Target: sporulation protein YqfC from Bacillota, or possibly one domain of it: MDLRRGVSEALDLPKEIMLDLPLISLMGREEITIENHKGILTYGEESIRIGTKAGTLCIRGEDLGLKQLTTDVLVITGKVVALEFLT

Starting nanobody, numbered sequentially along the chain: QVQLVESGGGLVQAGGSLRLSCAASGFTSSYAIYHWYRQAPGKEREWVAAIESIGGVTHYADSVKGRFTISRDNAKNTVYLQMNSLKPEDTAVYYCNVLAQESDSDVRQYWGQGTQVTVSA

Modelled complex:
């Protein structure tokens, strides 16, 4: 059974929904990739707050940094401790 | 090299307005996120507002929503902060900040020198 195929199919929602929602991917606790982000509100080594259509996303961790920042893609590195949507 | 130069600060009475400018130069990336931060004497630096260089999405701290407006002029590569209904609590040094991609795996943060805003009662 290919868990990656199942997750891909579950995330294959209608384009109008997916275009407005963040797609968040973790590589262990060392990288987070956020697609369809709405910019960064605050940036620091222990926390980063990102705007998304689904709300403000807070990444907490240690030695956080940015590896990539484009209009669609944000890649955060470091030791990830928590991922939390703030309301 | 990347340079950020703020201007437009000054002394204003409560209820008044000021417009801050941040002229940016030296970028190699087409996409960046600009921020305004502020720091009052004896306090930690506080985030105020953000704007994307492409798409124009804006965000504001709760303490300034409805009073401050961040905007950008792409042709002049300049970011503005329009501050209305100013309060003594808004007194601080205001800093321009940018996050921009420097290489395939390196995103850098740059700061301006700051501009003083003083709001008298």
């Amino acid at each position: 059974m290919d868990l990656r195929r199942g997750v891909s199919e579950a995330l294959d929602l209608p384009k109008e929904i997916m275009l407005d929602l963040p797609l968040i991917s973790l590589m262990g606790r060392e990288e987070i990739t956020i697609e369809n982000h709405k910019g960064i509100l605050t940036y620091g080594e222990e926390s980063i707050r990102i705007g998304t259509k689904a709300g403000t996303l807070c990444i907490r961790g240690e030695d956080l940094g940015l590896k990539q920042l484009t209009t669609d893609v944000l890649v955060i590195t470091g030791k990830v401790v928590a991922l939390e949507f703030l309301t | 090299q990347v340079q950020l130069v703020e201007s437009g600060g000054g002394l204003v009475q409560a209820g008044g307005s000021l417009r801050l400018s941040c002229a940016a130069s030296g970028f190699t990336s087409s996409y960046a996120i600009y921020h305004w931060y502020r720091q009052a004497p004896g306090k930690e630096r506080e985030w105020v507002a953000a704007i994307e260089s492409i798409g124009g999405v804006t965000h504001y701290a709760d303490s300034v929503k409805g009073r401050f407006t961040i905007s950008r002029d792409n042709a002049k590569n300049t970011v503005y902060l329009q501050m209305n209904s100013l309060k003594p609590e808004d007194t601080a040094v205001y800093y321009c900040n940018v996050l921009a991609q420097e290489s395939d795996s390196d995103v850098r943060q740059y700061w301006g020198q700051g501009t003083q805003v003083t709001v008298s009662a």

All structures and binding effects described here, however plausible, are computed rather than measured.

## Round 1: H35I

What does H35I, in the nanobody's CDR1, do to binding?

Prediction: The mutant is expected to be a much weaker binder than the starting design, which remains the parent. H35 hydrogen-bonds to the backbone of target I40 and rests against L41. Isoleucine's side chain cannot hydrogen-bond, which may explain the loss, although the mutant's placement is too uncertain to read contacts from.

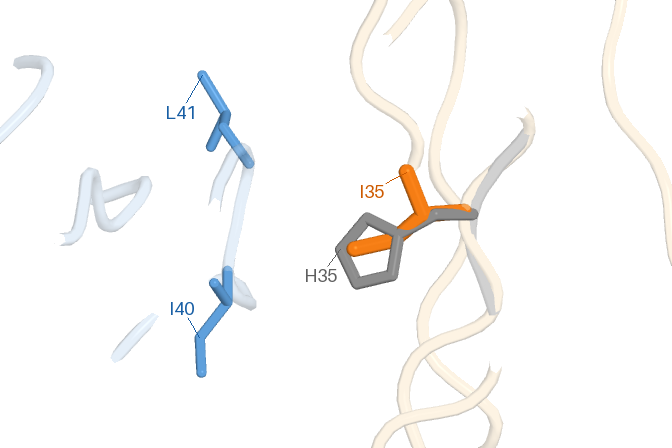
H35I, overlaid on the parent's pose beside target I40 and L41, with the old side chain gray, the new one orange and target residues blue. Here and below, any dashes link polar atoms that lie close in one sampled model; the discussion ignores those that don't recur across predictions.

## Round 2: E52I

How does E52I in CDR2 fare?

Prediction: The calculation disfavors it, so the parent stays. E52 lies against K38 and G39 in a target loop, while the mutant has no reliable binding mode. An acidic side chain plausibly suits the lysine's neighborhood better than a branched hydrocarbon does.

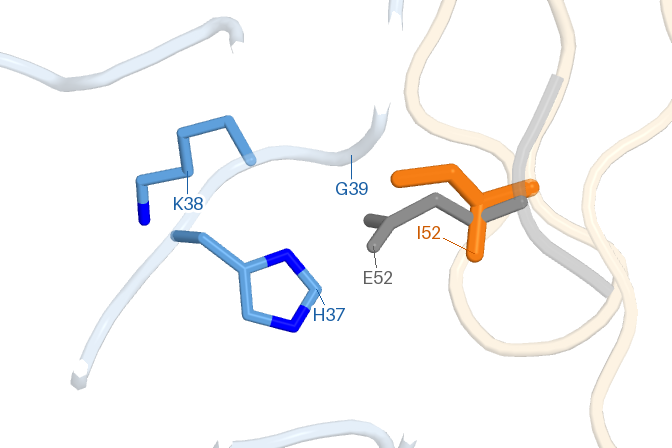
E52I near target H37, K38 and G39.

## Round 3: Q109D

What happens with Q109D in CDR3?

Prediction: This is a far better predicted binder and becomes the parent. Q109 only leans on target Y43, whereas D109 keeps that contact and adds a hydrogen bond. Binder N97 gains a bond to Y43 too. The short carboxylate seems well placed to accept a hydrogen from the tyrosine's hydroxyl.

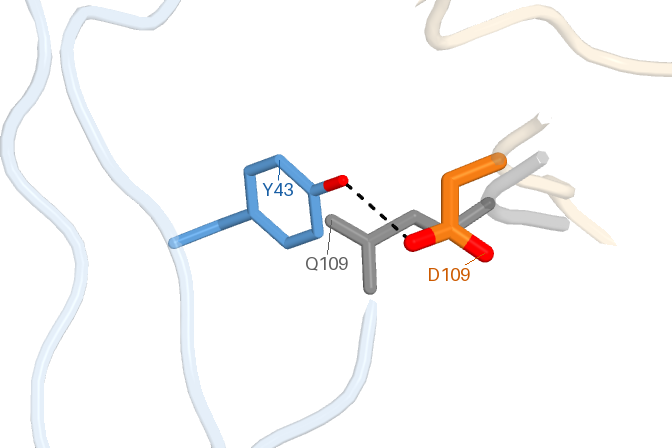
Q109D beside target Y43.

## Round 4: H35I

With D109 in place, what is the effect of H35I?

Prediction: The mutation is strongly disfavored by the calculation and is dropped. In this parent, H35 hydrogen-bonds to the backbone of target I40 and L41. With isoleucine the pose is again uncertain, suggesting that the gain at Y43 cannot make up for these bonds.

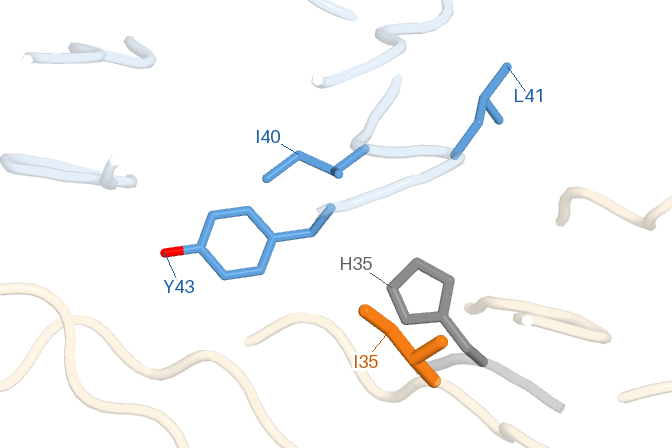
H35I with target I40, L41 and Y43.

## Round 5: N97S

What follows from N97S, at the base of CDR3?

Prediction: The variant is expected to be a stronger binder, and it takes over as parent. N97's hydrogen bond to target Y43 disappears, and S97 has no lasting contact with the target. Binder L99, however, now reaches target L69. The smaller residue may let CDR3 settle into hydrophobic packing worth more than the lost bond.

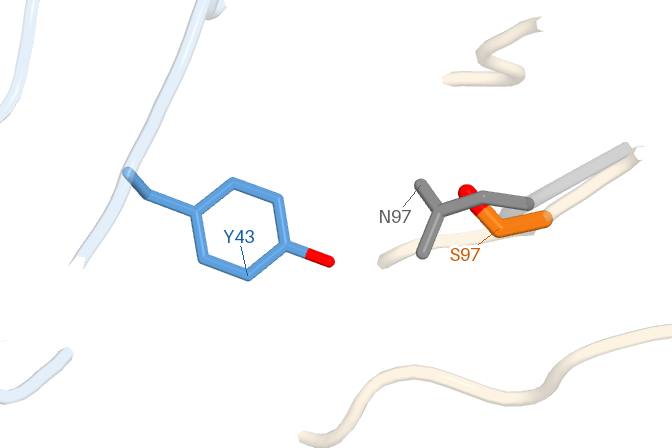
N97S near target Y43.

## Round 6: Y31K

How does the design respond to Y31K in CDR1?

Prediction: It becomes a far poorer predicted binder, so Y31 stays. The tyrosine lies against target H37, L69, T70 and T71. Flexible, charged lysine probably cannot cover that patch as a flat ring does, and the model finds no dependable placement for the mutant.

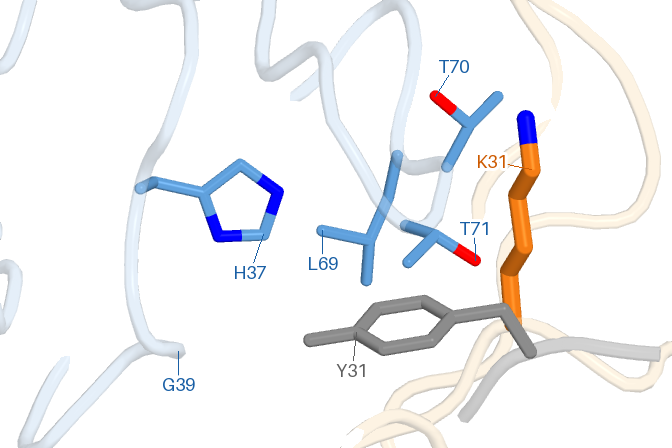
Y31K, overlaid on the parent's pose, among target H37, G39, L69, T70 and T71.

## Round 7: H35I

What does H35I do in the parent carrying S97 and D109?

Prediction: A much weaker binder is expected, and the parent stands. Where H35 bonds to the backbone of target I40 and L41, I35 only grazes them. Binder E52 also loses its hydrogen bond to the backbone of target G39, and binder L99 leaves target L69. The histidine appears to hold other parts of the interface in position.

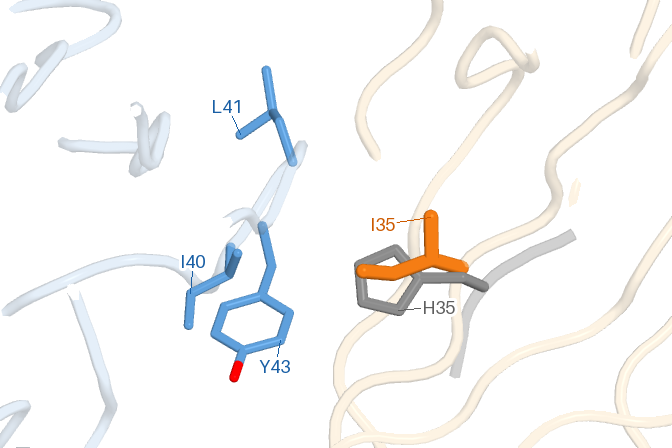
H35I alongside target I40, L41 and Y43.

## Round 8: Y31D

Where does Y31D leave the design?

Prediction: The calculation strongly disfavors it, and it is set aside. The ring that spans target H37 and L69 through T71 is gone, and no trustworthy pose emerges. Since negative and positive replacements both fare badly, the missing ring is a likelier cause than the sign of the charge.

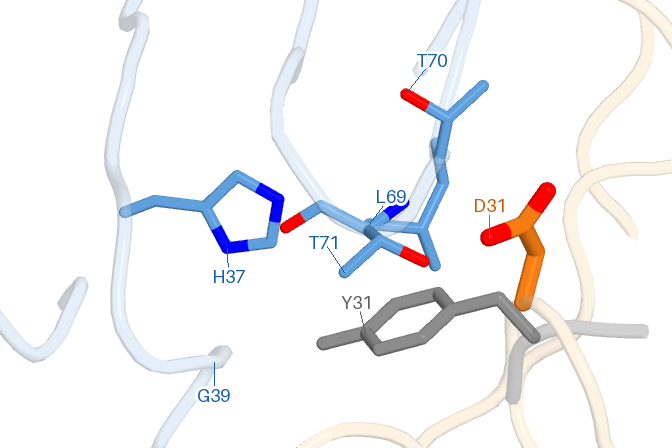
Y31D, overlaid on the parent's pose, with target H37, G39, L69, T70 and T71.

## Round 9: D109R

What comes of D109R in CDR3?

Prediction: The mutant is a poorer predicted binder, so D109 is kept. R109 still touches target Y43, but hydrogen-bonds to its backbone instead of its side chain. Binder S105 gains contact with target K67, while binder V107 loses K67 and binder L99 loses target L69. The longer side chain may nudge CDR3 out of its preferred fit.

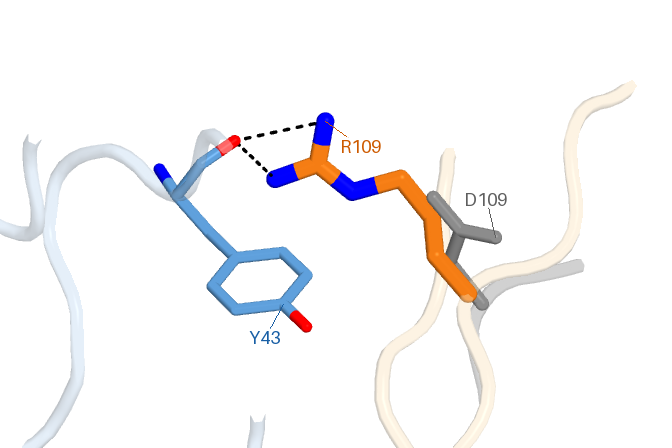
D109R beside target Y43.

## Round 10: H35V

How does H35V compare with the parent?

Prediction: It is expected to be a far weaker binder and is discarded. Valine, like isoleucine, has no side-chain group to replace the histidine's bonds to the backbone of target I40 and L41, and its pose is unresolved. A smaller residue does no rescuing, which points to lost polar bonding more than crowding.

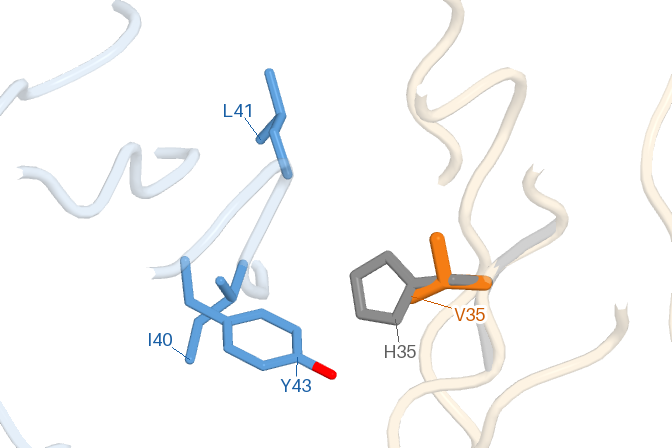
H35V, overlaid on the parent's pose, near target I40, L41 and Y43.

## Round 11: Y31T

What is the effect of Y31T?

Prediction: This mutation is heavily disfavored by the calculation, leaving the parent unchanged. Threonine retains a hydroxyl but is probably too short to stretch from target H37 to T71 as tyrosine does. The mutant's position on the target is uncertain.

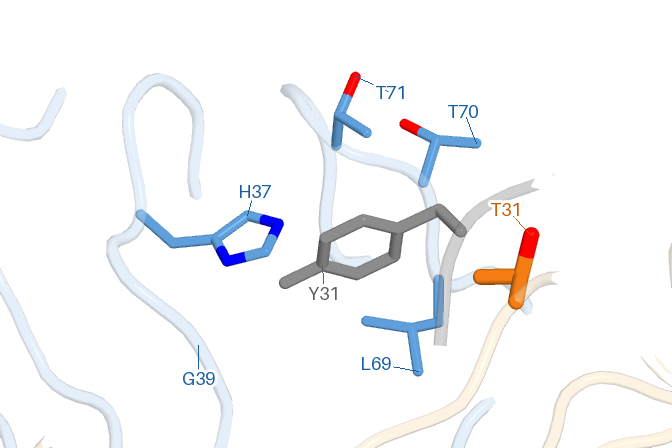
Y31T with target H37, G39, L69, T70 and T71.

## Round 12: D106E

What does D106E in CDR3 change?

Prediction: The variant is about as good a predicted binder as the parent and is not adopted. Either acid only brushes target L66 and K67, and binder V107 loses its contact with K67. At the interface's edge, a little extra length seems to matter little.

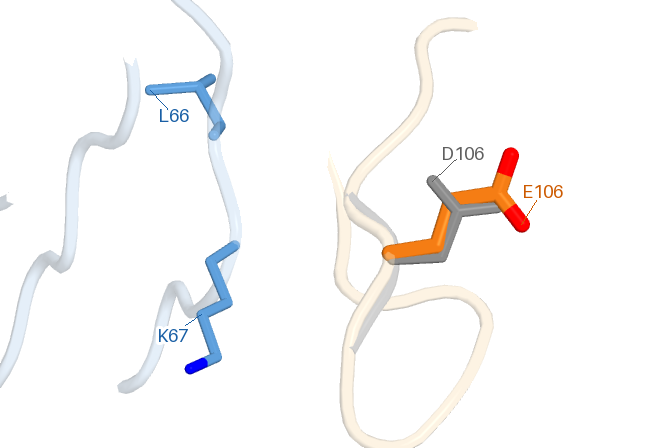
D106E near target L66 and K67.

## Round 13: D109E

And what about D109E?

Prediction: A weaker binder is expected, so aspartate remains. E109 rests on target Y43 without the hydrogen bond. As with arginine, binder S105 picks up target K67, while binder V107 loses it and binder L99 loses target L69. The charge is unchanged, so aspartate's shorter reach is probably what suits this spot.

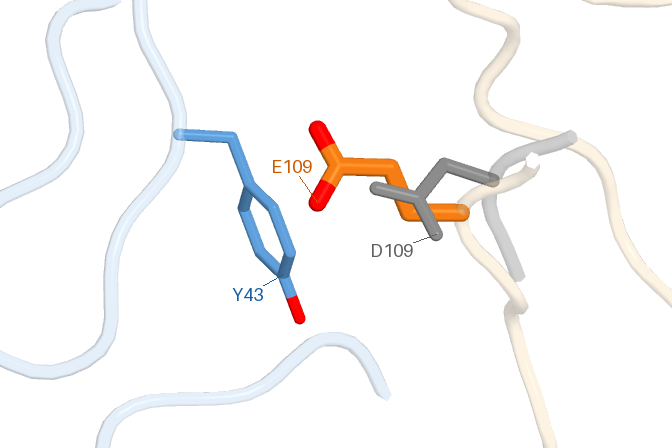
D109E beside target Y43.

## Round 14: S105T

How does S105T in CDR3 turn out?

Prediction: The calculation has no real preference, and the parent is retained. S105 makes only glancing contact with target L66 and K67, whereas T105, with its extra methyl, sits against K67. That peripheral contact apparently adds little.

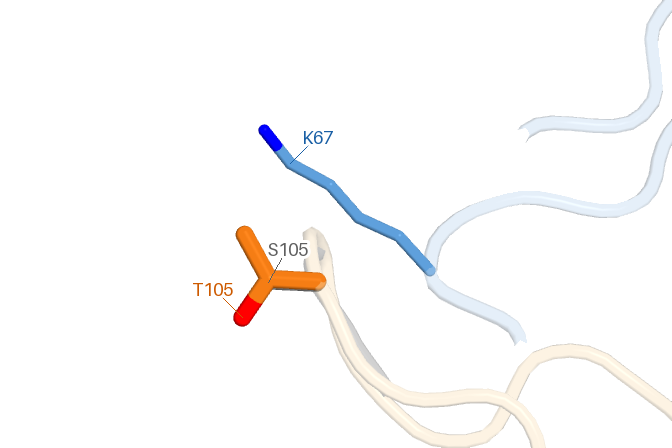
S105T next to target K67.

## Round 15: Y31Q

What happens with Y31Q?

Prediction: The result is a much poorer predicted binder, which is not carried forward. Glutamine is neutral and fairly long, but offers no ring to lay against target H37, L69, T70 and T71, and the pose is again doubtful. This strengthens the inference that the patch needs a broad, flat side chain.

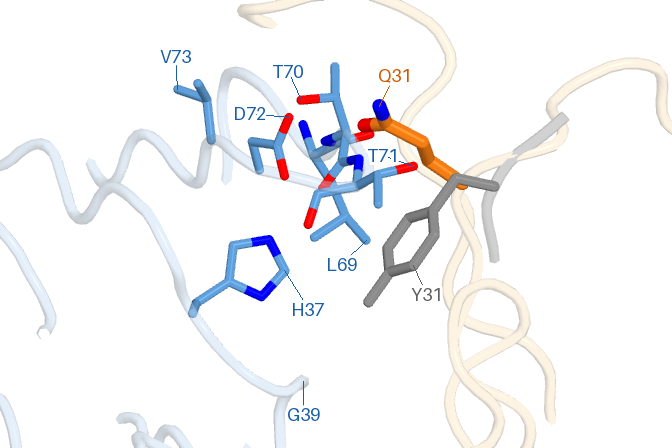
Y31Q, overlaid on the parent's pose, near target H37, G39 and L69 through V73.

## Round 16: A100L

What does A100L in CDR3 bring?

Prediction: It is favored by the calculation and becomes the new parent. A100 hardly meets target L69, and L100 has no persistent target contact, though binder I54 gains one with target T71. The leucine's own contacts do not explain the improvement; it may act by shaping the binder's loops.

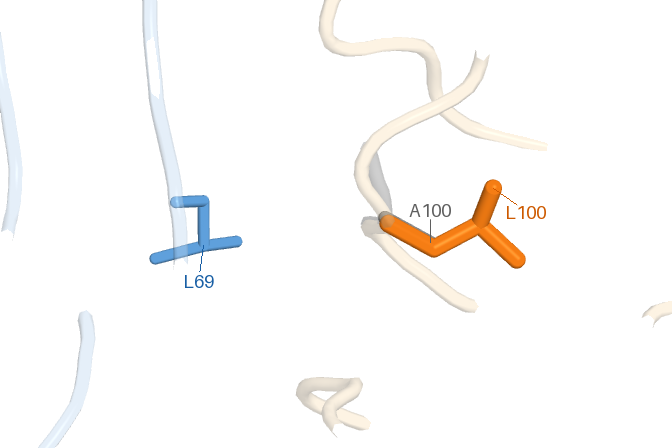
A100L near target L69.

## Round 17: H35I

With L100 added, how does H35I fare?

Prediction: The mutant is expected to be a much weaker binder, so H35 stays. I35 scarcely reaches target I40 and L41, losing the histidine's backbone bonds. Binder W47 and E52 also lose their bonds to the backbone of target L41 and G39, respectively, and binder L99 trades target L69 for I40. The disruption seems to spread along the target's backbone.

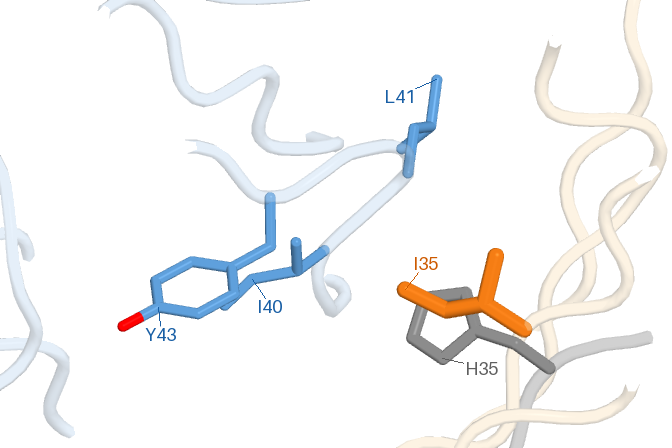
H35I near target I40, L41 and Y43.

## Round 18: L99I

What is the outcome of L99I in CDR3?

Prediction: The calculation disfavors it, and leucine is kept. L99 nestles against target Y43, L66 and L69, but I99 holds only L69. Binder Q101 also loses its hydrogen bond to the backbone of target K67. The two side chains are isomers, so shape is the likely cause: isoleucine branches closer to the backbone and may fill this hydrophobic patch less well.

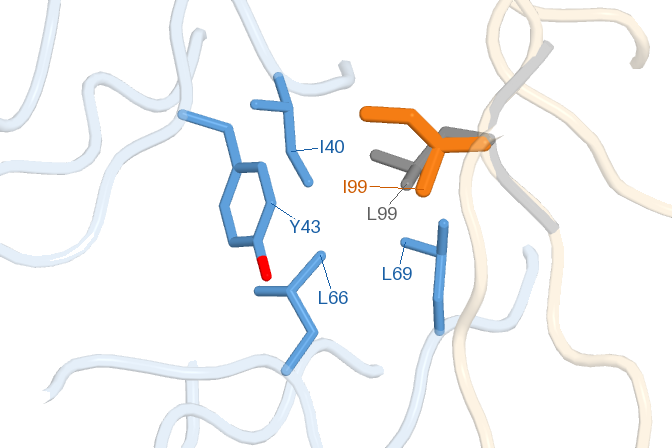
L99I among target I40, Y43, L66 and L69.

## The final design

The best design overall comes from round 16 and carries N97S, A100L and Q109D. It is a far better predicted binder than the start, with a confidently modelled interface.

Final sequence: QVQLVESGGGLVQAGGSLRLSCAASGFTSSYAIYHWYRQAPGKEREWVAAIESIGGVTHYADSVKGRFTISRDNAKNTVYLQMNSLKPEDTAVYYCSVLLQESDSDVRDYWGQGTQVTVSA

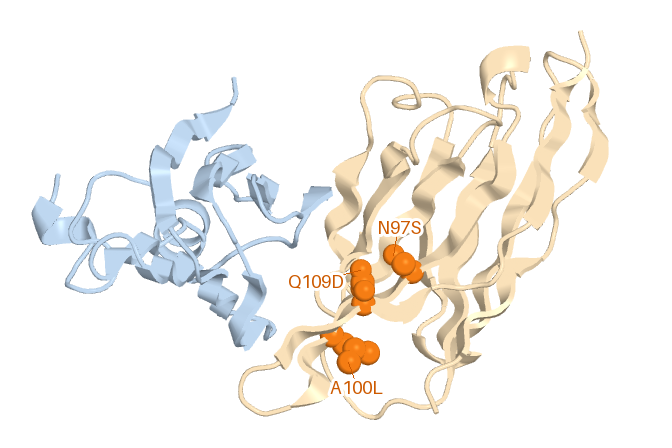
The final complex, with the target pale blue, the binder pale orange and side chains that differ from the start as orange spheres.

## What does this target want from a binder?

The predictions favor polar partners for the target's backbone from K38 to L41, supplied by binder H59, E52, H35 and W47. They favor a broad ring at binder position 31 against target H37 and L69 through T71, though tyrosine is the only aromatic examined.

In CDR3, they favor L99 against target Y43, L66 and L69, and a short acid, D109, bonding to Y43. Binder Q101 bonds to the backbone of target K67 and L69, and V107 lies along L66 through L69, but neither is varied here. Serine at binder position 97 and leucine at 100 seem to help indirectly, while conservative swaps at 105 and 106 make little difference.

The calculations argue against branched hydrophobic residues at binder position 35, isoleucine at 52 or 99, nonaromatic polar or charged residues at 31, and side chains longer than aspartate at 109.